The target is the transcriptional regulator GabR from Pseudomonadota: MRSLVGDLVLVRLQEERDPLLHKRLYNALRRAILDGSLAPQSRLPPSRDLAGELGVSRNTILTTYEQLLAEGYVVSRRGSGTFVAQNRP

The starting nanobody, numbered sequentially like the target, is: EVQLVESGGGLVQAGGSLRLFCAASGFTFSVYAFAWLRQAPGKRREWVADIDNNGDTLYADSVKDRFTISRDNAKNTVSLQMNSLKPEDTAIYFCARFLPDGGGGGYYSDDDFDYWGQGTQVTVSS

Computed backbone of the complex, before any changes:
């Protein structure tokens, strides 16, 4: 069974055209954050879980999460997970 | 390409000190957490310490107050200062990275670490 985030990503991926999967995933999540579909402080699934939900490699999710973290769309807290940032970049 | 390269291992007498280094390249260092793990001959790999992306540290009870993990985001390095070394600290020491997305504090599976160094040998003689 997929999380709400996994379901949202699958729908949004259909709208993305970049040939690179990790960029499509990044844009899908970034747009969901920017339009409020993923509210501030919402928790994203652990990278392993989302990879399983989407049927993609964990490395694809790690590359996506790394970019979101670097750009400030999400924050990570050890032992708690990865969350949508309170303030958008 | 992602690389983690450990160094600083060697032979030391009990009570002595060593400092290990882990040099990182090929990724955004500052967003990752890092751990030191060790594997003694004939034993399972065990978590020793970790440091998250905010600099917060946790230690295994067996090394608390003797070992100090640190990171330098400007140099892309992680260090492990090991003081008051004991023969039971003899092991291969590995540096590993993880996103802090639910793991931490020695309660990882091996799959929580997405990249590992090749390790550096520490041998503590009595």
């Amino acid at each position: 069974m997929r999380s709400l985030v996994g379901d949202l990503v699958l729908v949004r991926l259909q709208e993305e055209r970049d040939p690179l999967l990790h960029k499509r995933l990044y844009n899908a999540l970034r747009r969901a954050i920017l339009d409020g579909s993923l509210a501030p402080q919402s928790r994203l699934p652990p990278s392993r879980d989302l990879a399983g939900e989407l049927g993609v490699s964990r490395n694809t999710i790690l590359t996506t999460y790394e970019q979101l973290l670097a750009e400030g769309y999400v924050v990570s807290r050890r032992g708690s997970g990865t969350f949508v940032a309170q303030n958008r970049p | 390409e992602v690389q983690l390269v450990e160094s600083g291992g060697g032979l030391v007498q009990a009570g002595g000190s060593l400092r290990l280094f882990c040099a990182a390249s090929g990724f955004t260092f500052s967003v990752y957490a890092f751990a030191w793990l060790r594997q003694a001959p004939g034993k399972r790999r065990e978590w020793v310490a970790d440091i998250d992306n905010n600099g917060d540290t946790l230690y295994a009870d067996s090394v608390k107050d003797r070992f100090t993990i640190s990171r330098d985001n400007a140099k892309n390095t992680v260090s492990l200062q090991m003081n008051s070394l004991k023969p039971e600290d003899t092991a291969i020491y590995f540096c590993a990275r993880f996103l802090p997305d639910g793991g931490g504090g020695g309660y990882y599976s091996d799959d929580d670490f997405d990249y590992w160094g090749q390790g550096t040998q520490v041998t503590v003689s009595s």

Every structure and every effect on binding described here is a computed prediction, not a measurement.

The first candidate changes the nanobody's Asp101 to Ser, in CDR3, and is predicted to bind far more weakly. Asp101 rests against the target's Pro46 and hydrogen bonds to both the side chain and backbone of Ser47. With serine, probably too short to replace the carboxylate, the nanobody cannot be placed reliably. The starting design remains the parent, the best design so far.

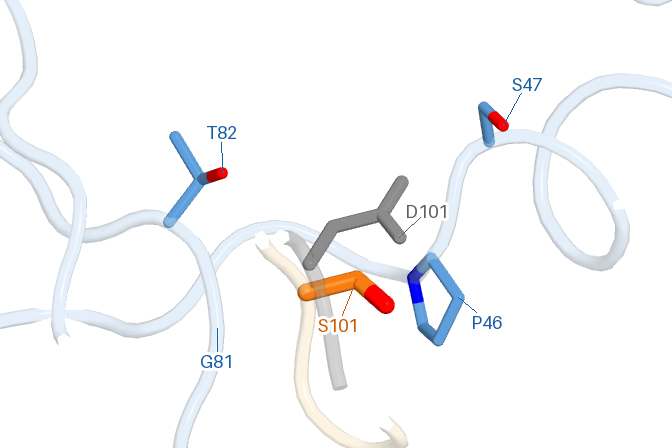
Asp101 to Ser, with the old side chain gray, the new one orange, and target residues including Pro46 and Ser47 blue. Dashes in these pictures mark polar contacts in a single prediction; the description keeps to bonds found in a majority of the models.

Next, Val31 to Gln in CDR1, with Pro100 to Leu and Gly103 to Ser in CDR3, is predicted to impair binding severely. In the parent, Val31 contacts the target's Glu66, Leu69 and Ala70, Pro100 meets Ser76 and Arg78, and Gly103 bonds backbone to backbone with Gly79. No dependable complex emerges, and the three effects cannot be separated.

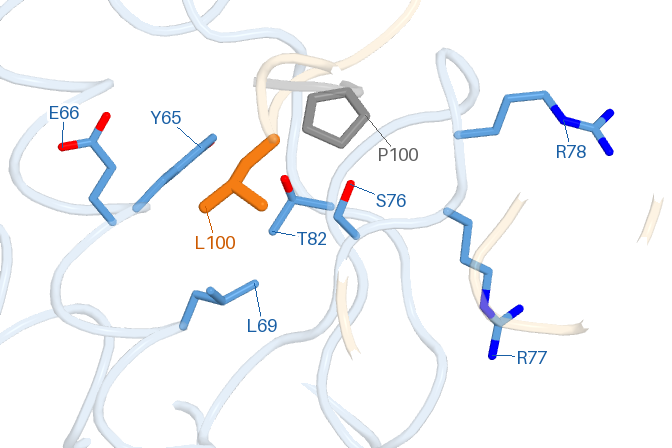
Pro100 to Leu, near the target's Ser76, Arg78 and Thr82.

With Asp112 to Tyr in CDR3, predicted binding is essentially unchanged. A salt bridge to the target's Arg48 gives way to a backbone hydrogen bond to Arg58, apparently an even trade, and the parent stays.

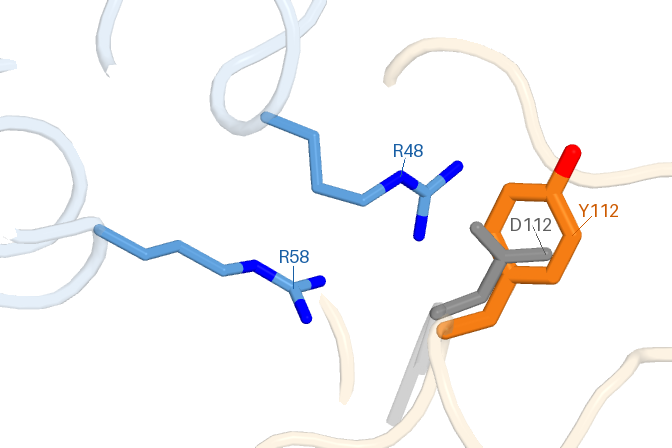
Asp112 to Tyr, with the target's Arg48 and Arg58.

Leu99 to Ile with Gly102 to Tyr, both in CDR3, is predicted to weaken binding. Leu99 lies on the target helix carrying Leu62, Tyr65 and Leu69, while Gly102 skims Gly79 to Gly81. Altered branching or added bulk could spoil the fit, but the new arrangement is too uncertain to say.

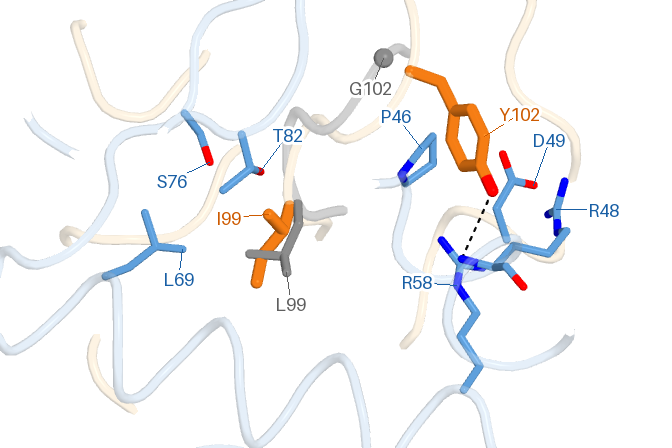
Leu99 to Ile and Gly102 to Tyr, with target residues including Pro46, Arg58 and Leu69.

A candidate combining Asp56 to Glu and Leu58 to Lys in CDR2 with Asp101 to Ser is predicted to bind more weakly. Its position on GabR is unresolved. Asp56 and Leu58 both engage the target's Arg78, where lysine might be repelled, though the serine already causes a loss by itself.

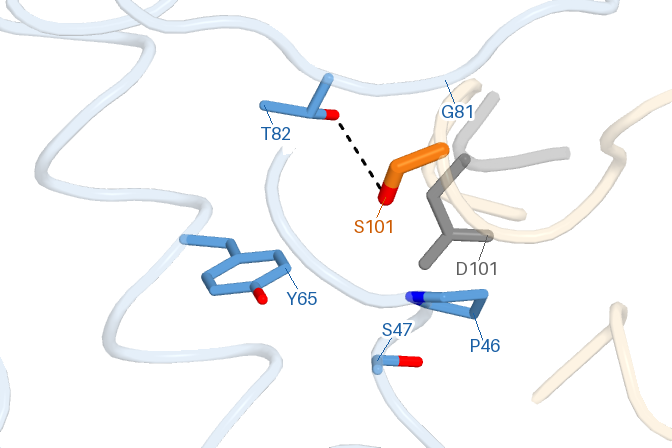
Asp101 to Ser, beside the target's Pro46, Ser47 and Tyr65.

For Gly102 to Thr with Asp111 to Tyr, in CDR3, predicted binding is reduced. The parent's Asp111 makes backbone hydrogen bonds to the target's Arg48 and Arg58. Removing an acid there or restricting the glycine may be costly, but there is no trustworthy structure to distinguish these.

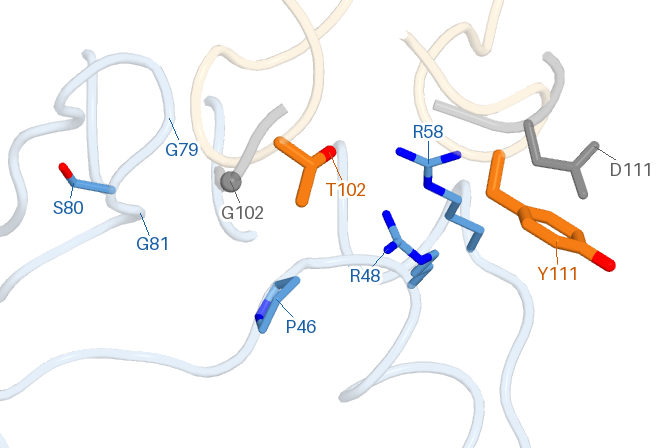
Asp111 to Tyr and Gly102 to Thr, around the target's Arg48, Arg58 and Gly79.

Pro100 to Leu on its own is predicted to improve binding, and this candidate becomes the parent. Leucine keeps the contacts with the target's Ser76 and Arg78 and adds backbone hydrogen bonds to Ser76 and Thr82, plausibly because losing the proline ring frees the backbone and supplies an amide hydrogen. Elsewhere, the nanobody's Asp101 gains a salt bridge to Arg58 and its Tyr108 a hydrogen bond to Arg78, while Asp101 leaves Pro46 and Thr28 loses its side-chain bond to Glu66. The earlier loss involving this leucine therefore probably depends on the accompanying changes.

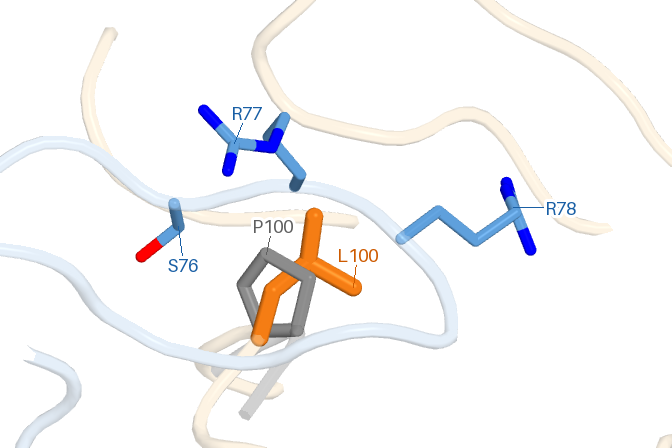
Pro100 to Leu, against the target's Ser76, Arg77 and Arg78.

Val31 to Pro, Leu100 to Gly and Asp101 to Ser together are predicted to weaken binding greatly, leaving no settled binding mode. They alter the contact with the target's Leu69 and Ala70, strip the side chain lying on Ser76 and Arg78, and remove the charge paired with Arg58. Any of these could contribute.

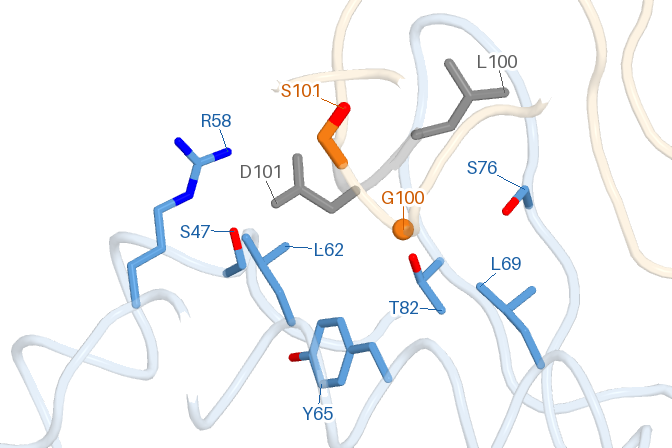
Asp101 to Ser and Leu100 to Gly, with the target's Ser47, Arg58, Ser76 and Thr82.

In CDR2, Asp50 to Leu with Asp56 to Met sharply reduces predicted binding. Asp50 forms a salt bridge with the target's Arg78, and Asp56 a backbone hydrogen bond to it. The candidate has no clear docking position, and two nonpolar side chains are presumably poor partners for that arginine's charge.

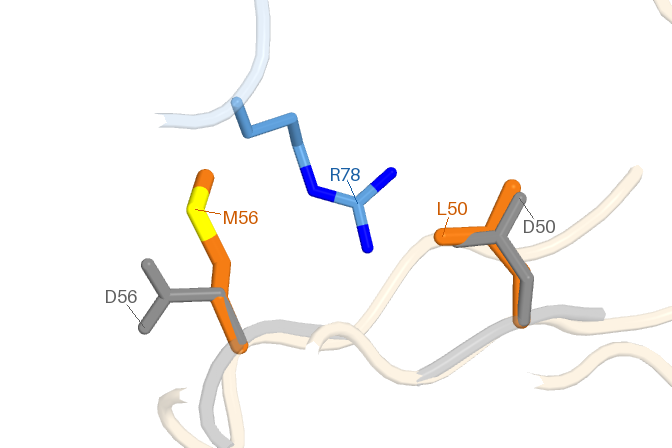
Asp50 to Leu and Asp56 to Met, laid onto the parent's pose beside the target's Arg78.

Thr28 to Asn and Tyr32 to Arg in CDR1, plus Asp112 to Glu, are predicted to impair binding heavily. Thr28 and Tyr32 both hydrogen bond to the target's Glu66, and Asp112 pairs with Arg48. The new charges look complementary, yet no convincing complex forms, suggesting that shape matters as well.

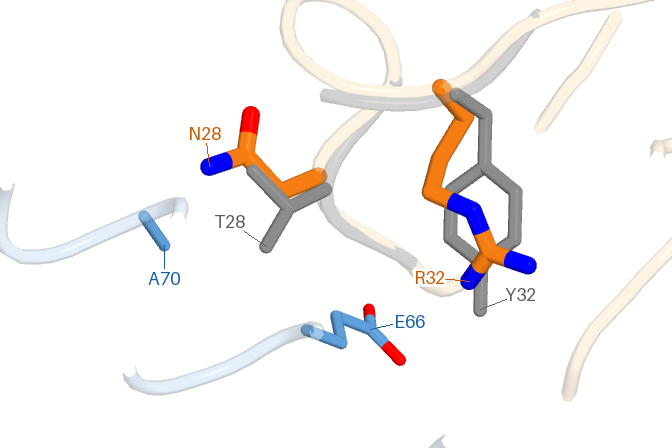
Thr28 to Asn and Tyr32 to Arg, overlaid on the parent's pose near the target's Glu66 and Ala70.

Three CDR3 changes, Leu99 to Met, Asp110 to Glu and Asp112 to Tyr, are predicted to strengthen binding, and all are carried forward. In the parent, Leu99 reaches the target's Leu62 and Glu66; the longer, flexible methionine also covers Tyr65 and Leu69. Position 110 has no lasting contact either way, and Tyr112 gives up the Arg48 salt bridge. The nanobody's Thr28 and Val31 regain contacts with Glu66, and its Asn53 bonds to Ser76 as Leu100 loses its backbone bond there. Methionine is a plausible contributor, but no candidate isolates it.

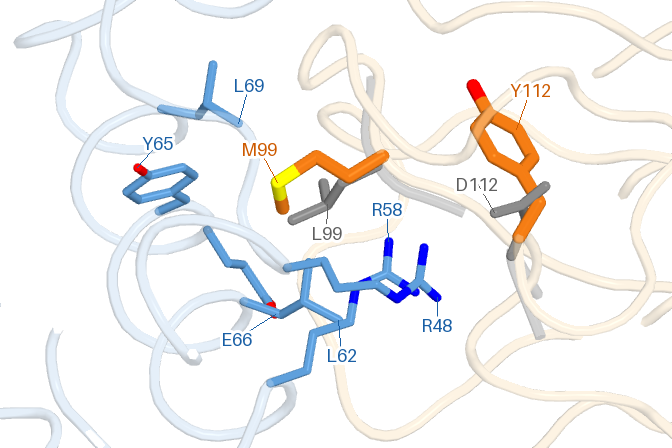
Leu99 to Met and Asp112 to Tyr, with the target's Arg48, Arg58, Leu62, Tyr65 and Leu69.

Predicted binding is reduced by Thr28 to Asn with Ile51 to Met in CDR2. Asparagine keeps the backbone bond and packing with the target's Glu66 but lacks threonine's side-chain hydrogen bond. That may explain the loss, although position 51, which only grazes Arg78 in either form, could act indirectly.

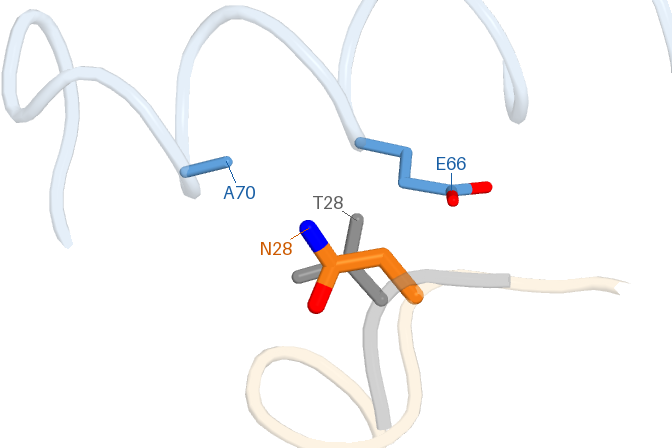
Thr28 to Asn, next to the target's Glu66 and Ala70.

Phe27 to Tyr, in CDR1, is predicted to weaken binding. Neither ring makes much contact with the target's Glu66. Farther away, the hydrogen bond to the target's Ser76 switches from Asn53 back to the Leu100 backbone, but the contacts offer no clear explanation.

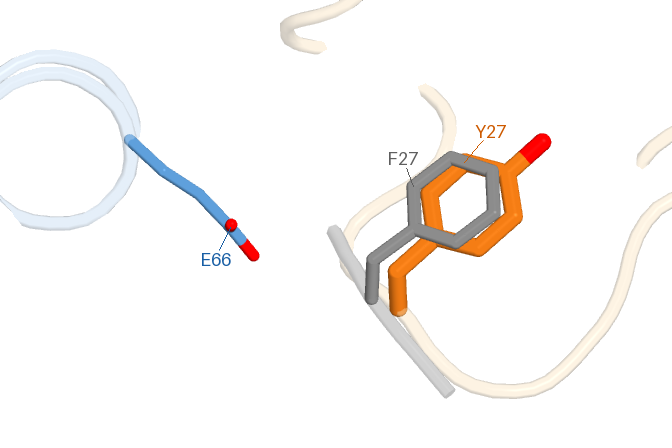
Phe27 to Tyr, with the target's Glu66.

The candidate with Leu100 to His, Asp101 to Lys and Gly103 to Ser is predicted to bind much more weakly, and its placement is uncertain. Lysine puts a positive charge where aspartate pairs with the target's Arg58, a likely source of repulsion. Histidine may also fit poorly against Ser76 and Arg78, whereas Gly103 has only a glancing contact with Pro46 to lose.

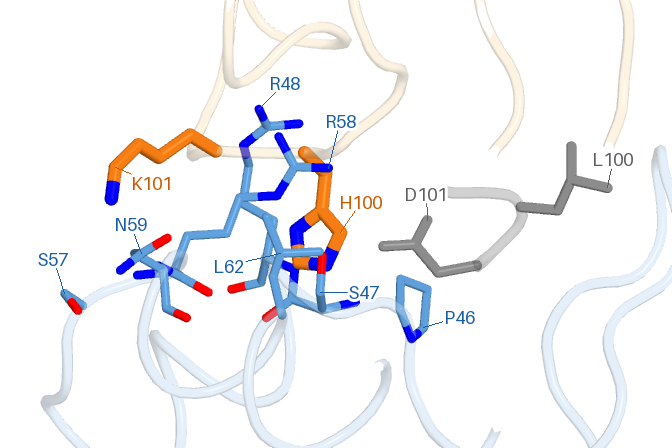
Leu100 to His and Asp101 to Lys, set on the parent's pose near the target's Pro46, Ser47 and Arg58.

Val31 to His, with Gly103 to Asp and Gly104 to Asp in CDR3, is predicted to impair binding severely. No reliable interface results. Histidine may be too large for valine's place against the target's Glu66, Leu69 and Ala70, and the glycines, though hardly in contact, may let the loop bend as needed.

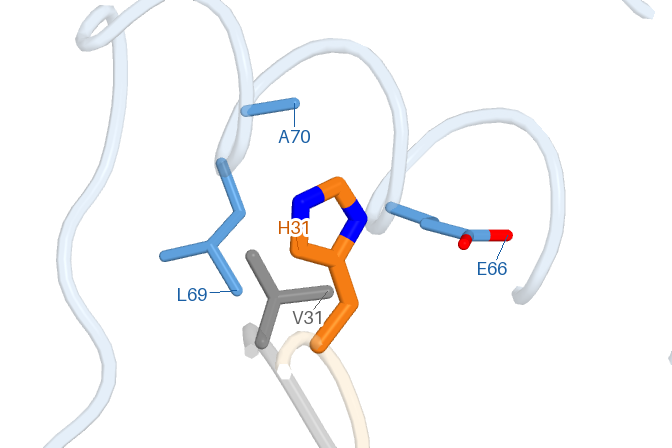
Val31 to His, facing the target's Glu66, Leu69 and Ala70.

With Leu100 to Pro and Gly103 to Trp, predicted binding is greatly reduced. Proline still meets the target's Arg78 but loses Ser76 and the backbone bond to Thr82, while tryptophan merely brushes Arg78. The nanobody's Asn53, Met99 and Asp101 also lose their links to Ser76, Glu66 and Arg58, respectively. This largely mirrors the gains from Pro100 to Leu, though tryptophan may add to the damage.

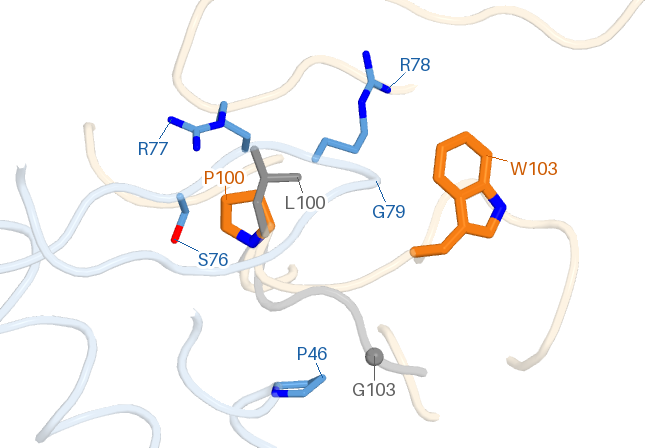
Leu100 to Pro and Gly103 to Trp, with the target's Pro46, Ser76 and Arg78.

Thr57 to Ile in CDR2 with Ser109 to Asp in CDR3 gives a candidate predicted to bind more tightly, and it becomes the parent. Neither original residue holds a steady contact. Asp109 now forms a salt bridge with the target's Arg48, the former partner of Asp112, while Ile57 only skirts Arg78. The charge pair is the likelier explanation, though the changes are not tested separately.

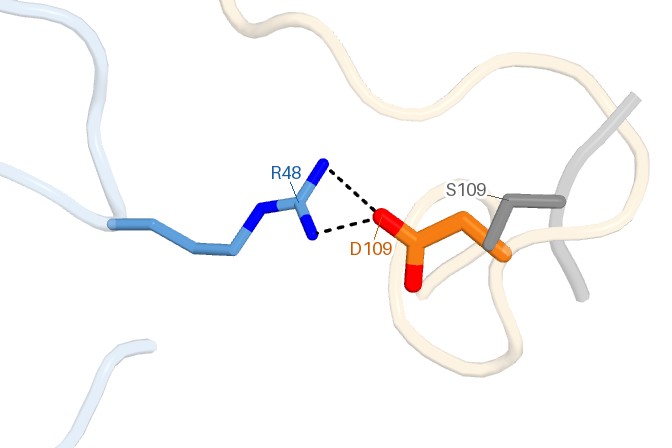
Ser109 to Asp, beside the target's Arg48.

Phe27 to Lys, Leu100 to Thr and Gly104 to Trp are predicted to weaken binding drastically, with no well-defined complex. Threonine offers less nonpolar surface to the target's Ser76 and Arg78, and tryptophan could disturb the backbone hydrogen bond that Gly104 now makes to Arg48. Lys27 may contribute too, since even tyrosine is unfavorable there.

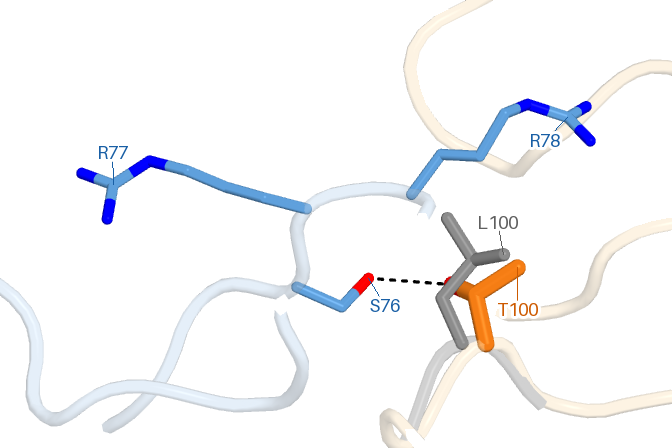
Leu100 to Thr, near the target's Ser76, Arg77 and Arg78.

The best design overall carries Thr57 to Ile, Leu99 to Met, Pro100 to Leu, Ser109 to Asp, Asp110 to Glu and Asp112 to Tyr. It is predicted to bind far more tightly than the starting nanobody, with a confidently modelled interface. Its sequence is: EVQLVESGGGLVQAGGSLRLFCAASGFTFSVYAFAWLRQAPGKRREWVADIDNNGDILYADSVKDRFTISRDNAKNTVSLQMNSLKPEDTAIYFCARFMLDGGGGGYYDEDYFDYWGQGTQVTVSS

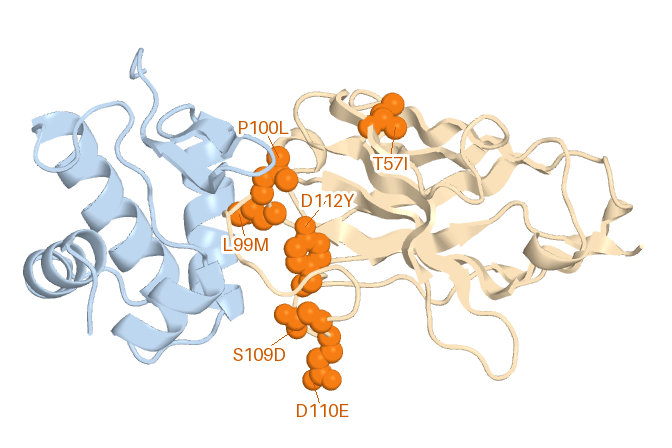
The whole final complex, with GabR pale blue, the nanobody pale orange, and side chains that differ from the start as orange spheres.

The predictions favor a binder that meets GabR's arginines with acids and covers its exposed helix with nonpolar side chains. On the nanobody, Asp50 and Asp52 pair with the target's Arg78, Asp109 with Arg48, and Asp101 with Arg58 while also bonding to Ser47. The helix from Leu62 to Ala70 appears to suit a flexible hydrophobic residue at binder position 99 and a small one at 31, with the hydroxyls of Thr28 and Tyr32 holding Glu66. At position 100 they favor leucine, with a backbone free to bond to the target's Thr82.

The clearest things to avoid, each tested alone, are proline at 100, serine at 101 and tyrosine at 27. Combined changes also argue, less decisively, against removing the CDR2 acids or replacing glycines 102 to 104. Placement of charge seems to matter more than its amount, since Asp112 can go with little predicted effect while losing Asp101 is predicted to cost a great deal.